# Nanobody substitutions against a putative AraC family transcriptional regulator

The target is a putative AraC family transcriptional regulator from Enterobacterales, possibly a single domain of it.

Target sequence: MNNQSTFCSELINWIENNINERLHLDDIALKSGYSKWHLQRLFKNNTGISLGLFIKRRKLEFAYNDILTKKDTITEIALNYGFESLQGFTRAFTRRYQFPPSDIRKNRLRE

Starting nanobody, numbered sequentially along the chain: EVQLVESGGGVVQPGGSLRLSCVASRIIFRLGFMAWYRQTPGNQRDWLATITSQSVTDYADSVKGRFTVSRDNAKNTVYLQMNSLRPEDTALYYCRDFTYDYWGQGTLVTVSS

Here is the predicted structure of the unmutated complex.
Amino acid sequence: MNNQSTFCSELINWIENNINERLHLDDIALKSGYSKWHLQRLFKNNTGISLGLFIKRRKLEFAYNDILTKKDTITEIALNYGFESLQGFTRAFTRRYQFPPSDIRKNRLRE
Amino acid sequence: EVQLVESGGGVVQPGGSLRLSCVASRIIFRLGFMAWYRQTPGNQRDWLATITSQSVTDYADSVKGRFTVSRDNAKNTVYLQMNSLRPEDTALYYCRDFTYDYWGQGTLVTVSS
Repeated sequence: MNNQSTFCSELINWIENNINERLHLDDIALKSGYSKWHLQRLFKNNTGISLGLFIKRRKLEFAYNDILTKKDTITEIALNYGFESLQGFTRAFTRRYQFPPSDIRKNRLRE
Repeated sequence: EVQLVESGGGVVQPGGSLRLSCVASRIIFRLGFMAWYRQTPGNQRDWLATITSQSVTDYADSVKGRFTVSRDNAKNTVYLQMNSLRPEDTALYYCRDFTYDYWGQGTLVTVSS
């Protein structure tokens, strides 16, 4: 495992630990000595997907988890992960998981 | 390149059990949200079970109570324990990663006497 691969693993850990917060890539770039552009290119070269897409997909995953485990409304969950509207969240979630968020919550209640 | 590798398929009698495994070939590709699907010839892949990176699970009604999904994050591996197998469970079983959009090649489960 090389230095770039180790850095990407550490970045992934940081993103997941801070997934419901504003992720300030400028701060990471400054501390690492990479430009924001180089940081994103490094991440894509090592992982095969863009940093932005990785973050969006992890936010959807954590939202899925919250829908199953928490009492917050789907709107509150979407806003917690930085989606600007319930409509935008619902479209992204449904496209990704093939079920709308409301269906996932209904399945929990029927267990 | 990242690959997901399923294993553990085989031939089993009705009522039997199998445990499937799905592992990522490279540790840098931490498995996040994972799902199991199955496919019979001529049909689309059917969703069976989902597991989040925090081990929260959800199941299709057809397998609830019989199948259990679990994970070992240190081994970058997700499991599907299949109990009380029926002939209609005969299929090619796939795992899917929702972070990197990889699918495995599948492992065949045959339930017959």

All structures and binding outcomes described here are computed predictions, and none is an experimental measurement.

## 1. F98W

In the starting design, F98 of the binder's CDR3 rests against target R96 and Y97, and its backbone hydrogen-bonds to that arginine. With F98W, predicted binding is essentially unchanged, so the starting sequence remains the working design. Tryptophan keeps the hydrogen bond and the Y97 contact but no longer packs against the arginine, and binder F33 loses a backbone hydrogen bond to target E61. The larger ring seems to fit without adding anything useful.

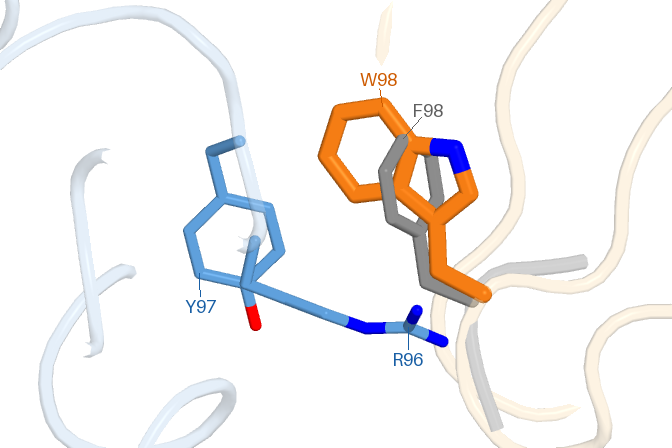
Close-up of F98W beside target R96 and Y97, with the old side chain in gray, the new one in orange and target residues in blue. Each close-up shows one of several predicted models, with close polar atoms joined by dashes; some don't hold up in repeat predictions, and the text doesn't count them.

## 2. D101W

This mutant replaces D101 in CDR3, which forms salt bridges with target R57 and R96. Predicted affinity decreases sharply, and the substitution is discarded. The model cannot place the mutant on the target with confidence. A likely reason is that a bulky, neutral ring cannot balance the arginines' positive charge as the carboxylate does.

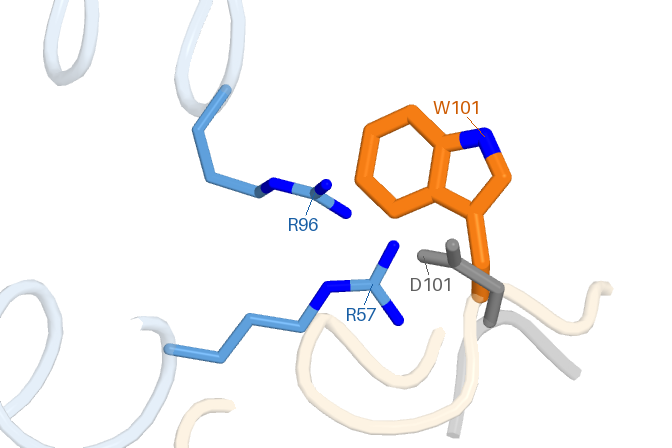
Close-up of D101W with target R57 and R96.

## 3. V56F

V56F enlarges a CDR2 side chain that lies against target N65, L68 and T69. The mutant comes out about level in the prediction, and valine stays. Phenylalanine touches the same residues, while binder T52 gains contact with target Y64. This stretch of helix apparently accepts a larger nonpolar group without rewarding it.

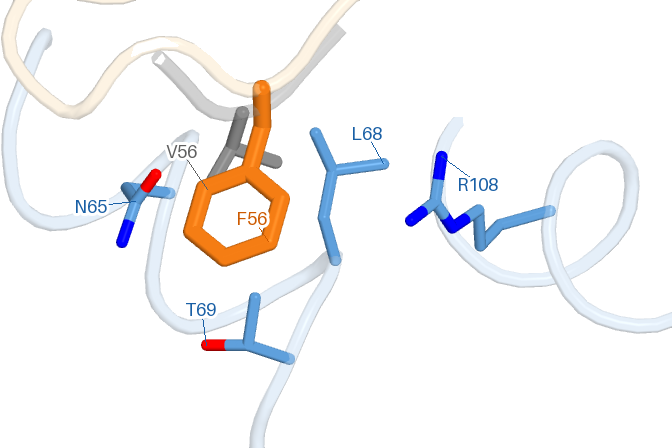
Close-up of V56F with target N65, L68, T69 and R108.

## 4. D58N

D58 in CDR2 sits near the like charge of target E111, and D58N neutralizes it with little change in shape. Predicted binding is stronger, and the mutant becomes the working design.

N58 hydrogen-bonds to target Y64 and N107 and packs against L68. Binder F29 also gains contact with target C8, S9 and I12, although binder K64 loses its salt bridge to E111. The gain probably comes from exchanging a repelled carboxylate for an amide that can both donate and accept hydrogen bonds.

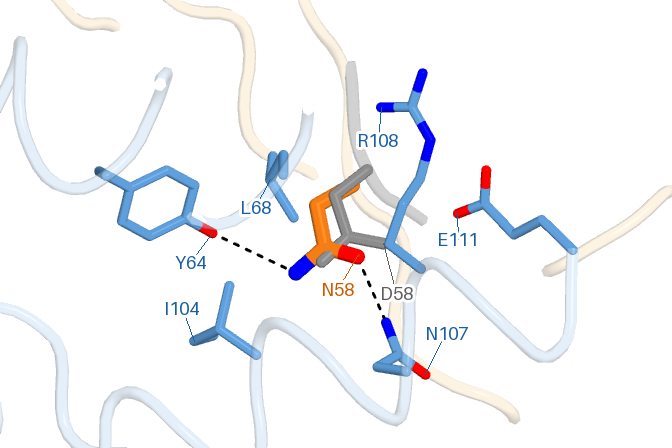
Close-up of D58N with target Y64, L68, N107 and E111.

## 5. G32L and F33R

Both substitutions fall in CDR1. G32 only grazes target R58 and E61, whereas F33 packs against E61, Y64 and Y97 and forms a backbone hydrogen bond to E61. The mutant is predicted to bind far more weakly and is dropped. No reliable complex emerges. Leucine may crowd the space that glycine leaves, or arginine may suit the tyrosines poorly in place of a nonpolar side chain, but the effects cannot be separated.

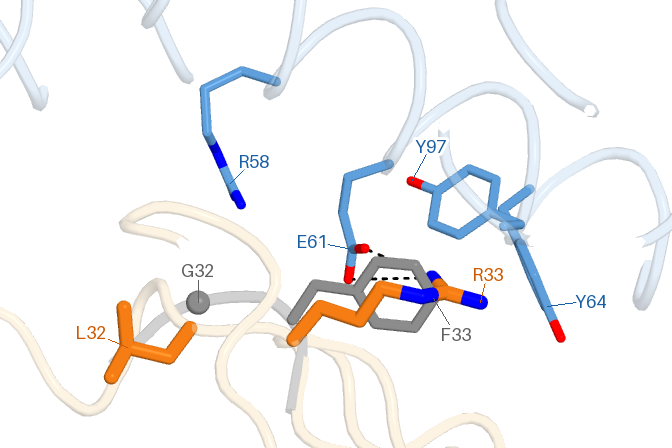
Close-up of G32L and F33R with target R58, E61, Y64 and Y97.

## 6. Q54V and Y59V

In CDR2, Q54 touches and hydrogen-bonds to target N65, and the backbone of Y59 hydrogen-bonds to target N107. Changing both to valine is expected to hurt, so neither substitution is kept.

V54 still touches N65 but has no polar group to offer it, and V59 makes no lasting contact. Binder W47 loses contact with target F99, and binder T50 and N58 lose interactions with target Y64, while binder R30 gains a backbone hydrogen bond to target R58. Either substitution could be loosening this side of the interface.

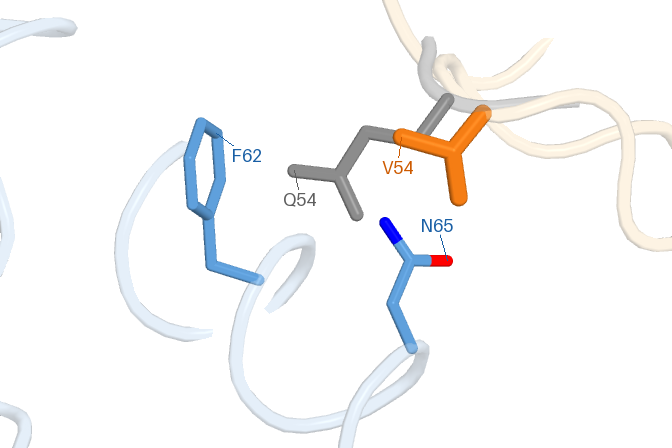
Close-up of Q54V with target F62 and N65.

## 7. T99S

T99S removes a methyl group from a CDR3 residue that packs against target F54 and R58, hydrogen-bonds to R58, and bonds to R57 through its backbone. Predicted affinity decreases, and threonine is retained. Serine preserves the hydrogen bonds but loses the packing, which a new contact between binder I28 and target M1 does not offset. The methyl group therefore appears to contribute alongside the hydroxyl.

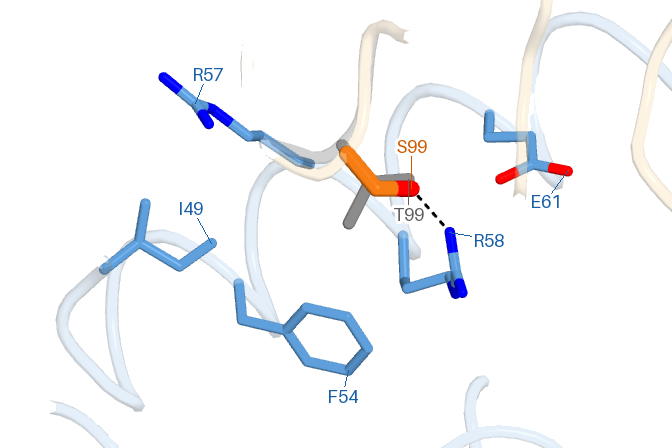
Close-up of T99S with target F54, R57 and R58.

## 8. F29W and D101F

F29 in CDR1 lies against target C8, S9, I12, N46 and T47, while D101 in CDR3 pairs with target R57 and R96. The mutant carrying F29W and D101F falls far behind in the prediction and is set aside. Its position on the target is uncertain. As with D101W, an aromatic ring displaces the carboxylate, which could be enough to explain the result, so the effect of F29W remains unknown.

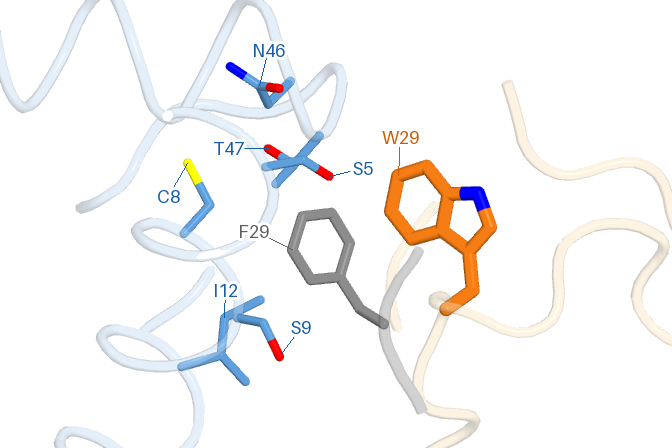
Close-up of F29W, laid onto the earlier design's pose, with target C8, S9, I12, N46 and T47.

## 9. F29H and V56A

F29H puts a smaller, polar ring where phenylalanine meets target C8, S9, I12, N46 and T47. V56A trims the side chain facing target N65, L68 and T69. This mutant is predicted to bind more tightly, and both substitutions join D58N in the working design.

H29 hydrogen-bonds to target S9 and packs against I12 and N13, while A56 touches only L68. Histidine may suit this partly polar helix face, and alanine may let CDR2 settle more comfortably, but neither can be credited alone.

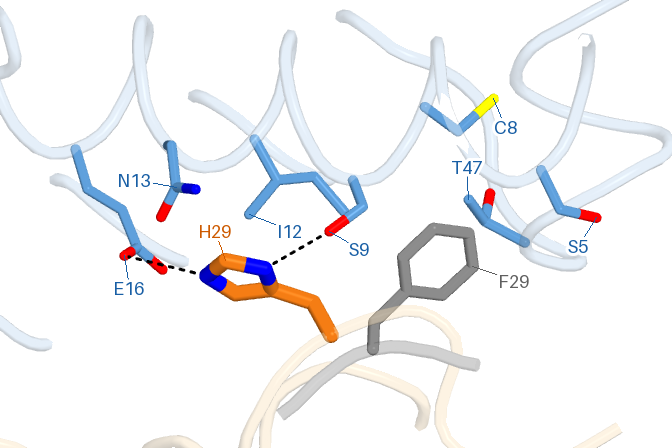
Close-up of F29H with target S9, I12, N13 and T47.

## 10. Y59F and T99P

Y59F removes the hydroxyl from the CDR2 residue whose backbone bonds to target N107. T99P replaces the CDR3 threonine, which now packs against target F54 and hydrogen-bonds to R58, E61 and, through its backbone, R57. Predicted binding is much weaker, and the pair is rejected. The model finds no dependable arrangement. Proline is the likelier cause, since it restricts the loop and lacks both a hydroxyl and a backbone NH, although Y59F is not tested separately.

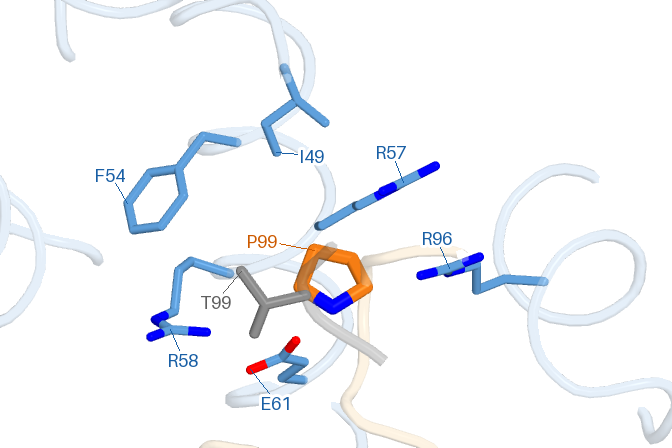
Close-up of T99P, laid onto the earlier design's pose, with target F54, R57, R58 and E61.

## 11. A56H

A56H introduces an imidazole ring at the CDR2 position where alanine touches target L68. Predicted affinity drops steeply, and alanine stays. Histidine contacts target N65 and T69 instead, while binder N58 loses its packing on L68 and binder Y59 its backbone hydrogen bond to N107. Phenylalanine is tolerated here in the starting design, so size alone is an unlikely explanation. The ring's polarity, or its fit beside the newer N58, may displace the loop.

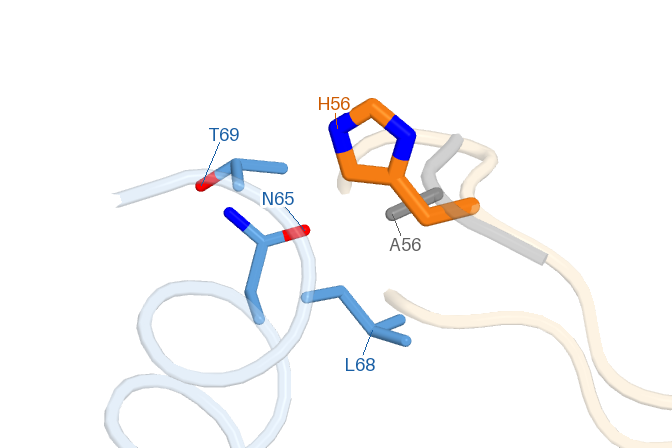
Close-up of A56H with target N65, L68 and T69.

## 12. Y100E

Y100 in CDR3 covers a largely nonpolar patch formed by target T47, I49 and F54. Y100E is expected to hurt binding severely and is not carried forward. The mutant cannot be positioned confidently, probably because glutamate removes the broad aromatic surface and brings a charge to a patch that cannot compensate for it.

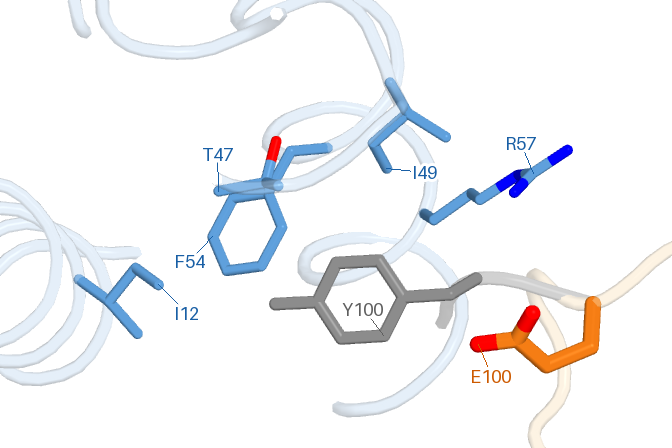
Close-up of Y100E, laid onto the earlier design's pose, with target T47, I49 and F54.

## 13. S53R

S53R places a long, positively charged side chain in CDR2, where serine only brushes target F62. The mutant comes out behind in the prediction, leaving the working design unchanged. R53 forms a salt bridge with target E16, and binder H29 and R30 gain hydrogen bonds to the backbone of target T47 and S9, respectively. However, binder Q54 loses its hydrogen bond to target N65. That loss may outweigh the gains, though the contacts give no clear explanation.

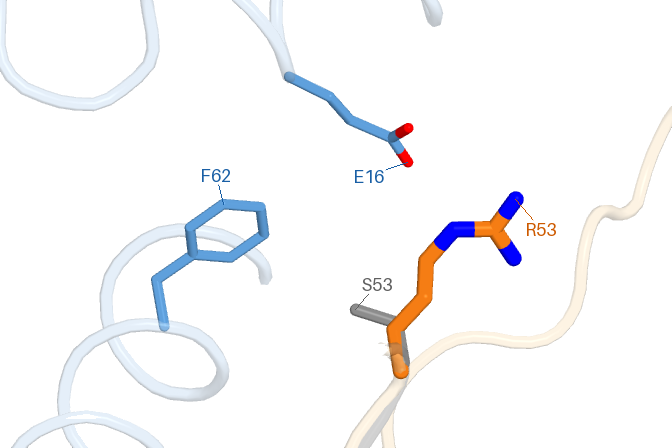
Close-up of S53R with target E16 and F62.

## 14. T52N

T52 in CDR2 packs against target N65 and hydrogen-bonds to it. With T52N the design is predicted to bind much more weakly, so threonine is kept. Asparagine maintains the same interactions with N65, but binder T50 and N58 lose theirs with target Y64, and N58 also parts from L68. Threonine's compact, branched shape may be what holds these neighbors in position.

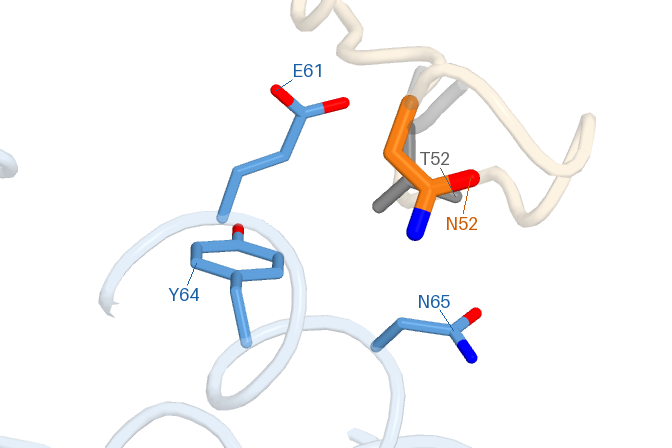
Close-up of T52N with target E61, Y64 and N65.

## 15. Y100T

Y100T substitutes a small, uncharged side chain for the CDR3 ring lying against target T47, I49 and F54. Predicted affinity decreases greatly, and the tyrosine remains. Threonine scarcely reaches target T47, I49 and R57. Together with Y100E, this suggests that losing the ring is costly even when no charge is introduced.

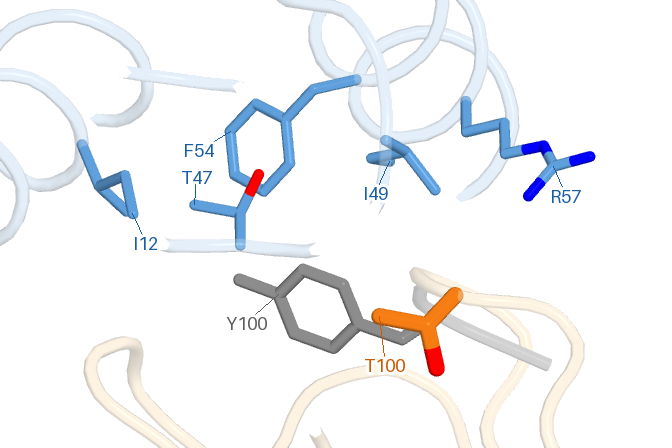
Close-up of Y100T with target T47, I49, F54 and R57.

## 16. Y102G

Y102G removes a CDR3 side chain that makes only glancing contact with target T47. Predicted binding stays about the same, and the substitution is not adopted. Glycine has no persistent contact with the target. Unlike Y100, this tyrosine appears peripheral to the interface.

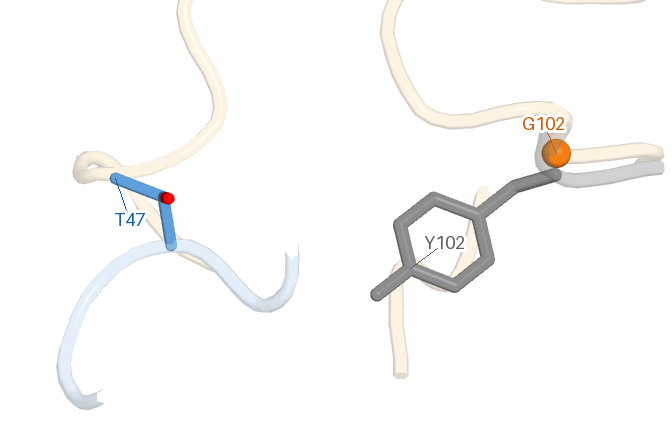
Close-up of Y102G with target T47.

## 17. F33L

F33L exchanges a ring for a branched aliphatic side chain in CDR1, where phenylalanine packs against target E61, Y64 and Y97. Predicted affinity increases, and the mutant becomes the working design. Leucine keeps this packing and restores the backbone hydrogen bond to E61, which the preceding working design lacks. A smaller nonpolar group plausibly lets the backbone approach more closely while still filling the site.

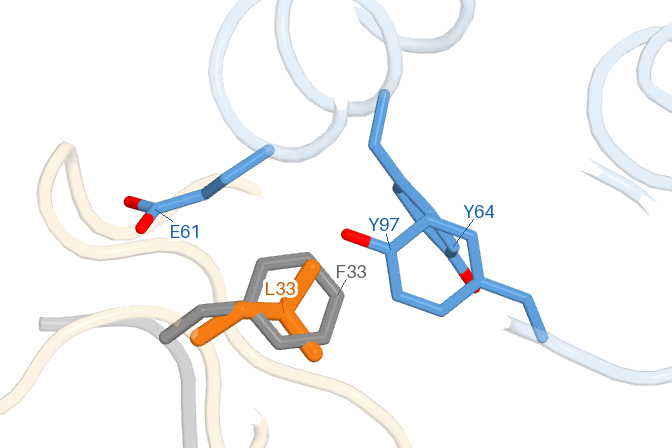
Close-up of F33L with target E61, Y64 and Y97.

## The resulting design and what the target favors

The best design overall carries F29H, F33L, V56A and D58N. Its interface is modelled with confidence, and it is predicted to bind far more tightly than the starting nanobody.

Final sequence: EVQLVESGGGVVQPGGSLRLSCVASRIIHRLGLMAWYRQTPGNQRDWLATITSQSATNYADSVKGRFTVSRDNAKNTVYLQMNSLRPEDTALYYCRDFTYDYWGQGTLVTVSS

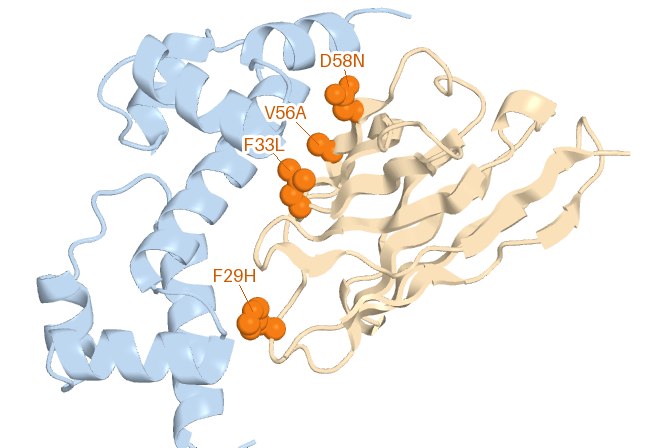
The whole final complex, with the target in pale blue, the binder in pale orange and side chains that differ from the start as orange spheres.

In the binder's CDR3, the predictions favor aspartate at 101 to pair with target R57 and R96, and a broad ring at 100 over the patch around target I49. Position 99 does best with threonine, which combines hydrogen bonding with packing against target F54 and R58. Position 98 accepts phenylalanine or tryptophan against target Y97, and the side chain at 102 appears dispensable.

In CDR2, they favor compact, neutral residues: threonine at 52 against target N65, and asparagine at 58 near L68 and N107. Glutamine at 54 and tyrosine at 59 are worth retaining, although neither is tested alone. In CDR1, leucine at 33 suits target E61, Y64 and Y97. Histidine at 29 and alanine at 56 are favored as a pair.

The predictions argue against an acid at binder position 58, an aromatic ring in place of D101, a small or acidic replacement for Y100, and serine or probably proline at 99. They also disfavor asparagine at 52, arginine at 53, histidine at 56 and the combination of G32L with F33R. Around CDR2 especially, a substitution that keeps or adds a contact can still be expected to hurt if its neighbors lose their hold on target Y64, N65, L68 or N107.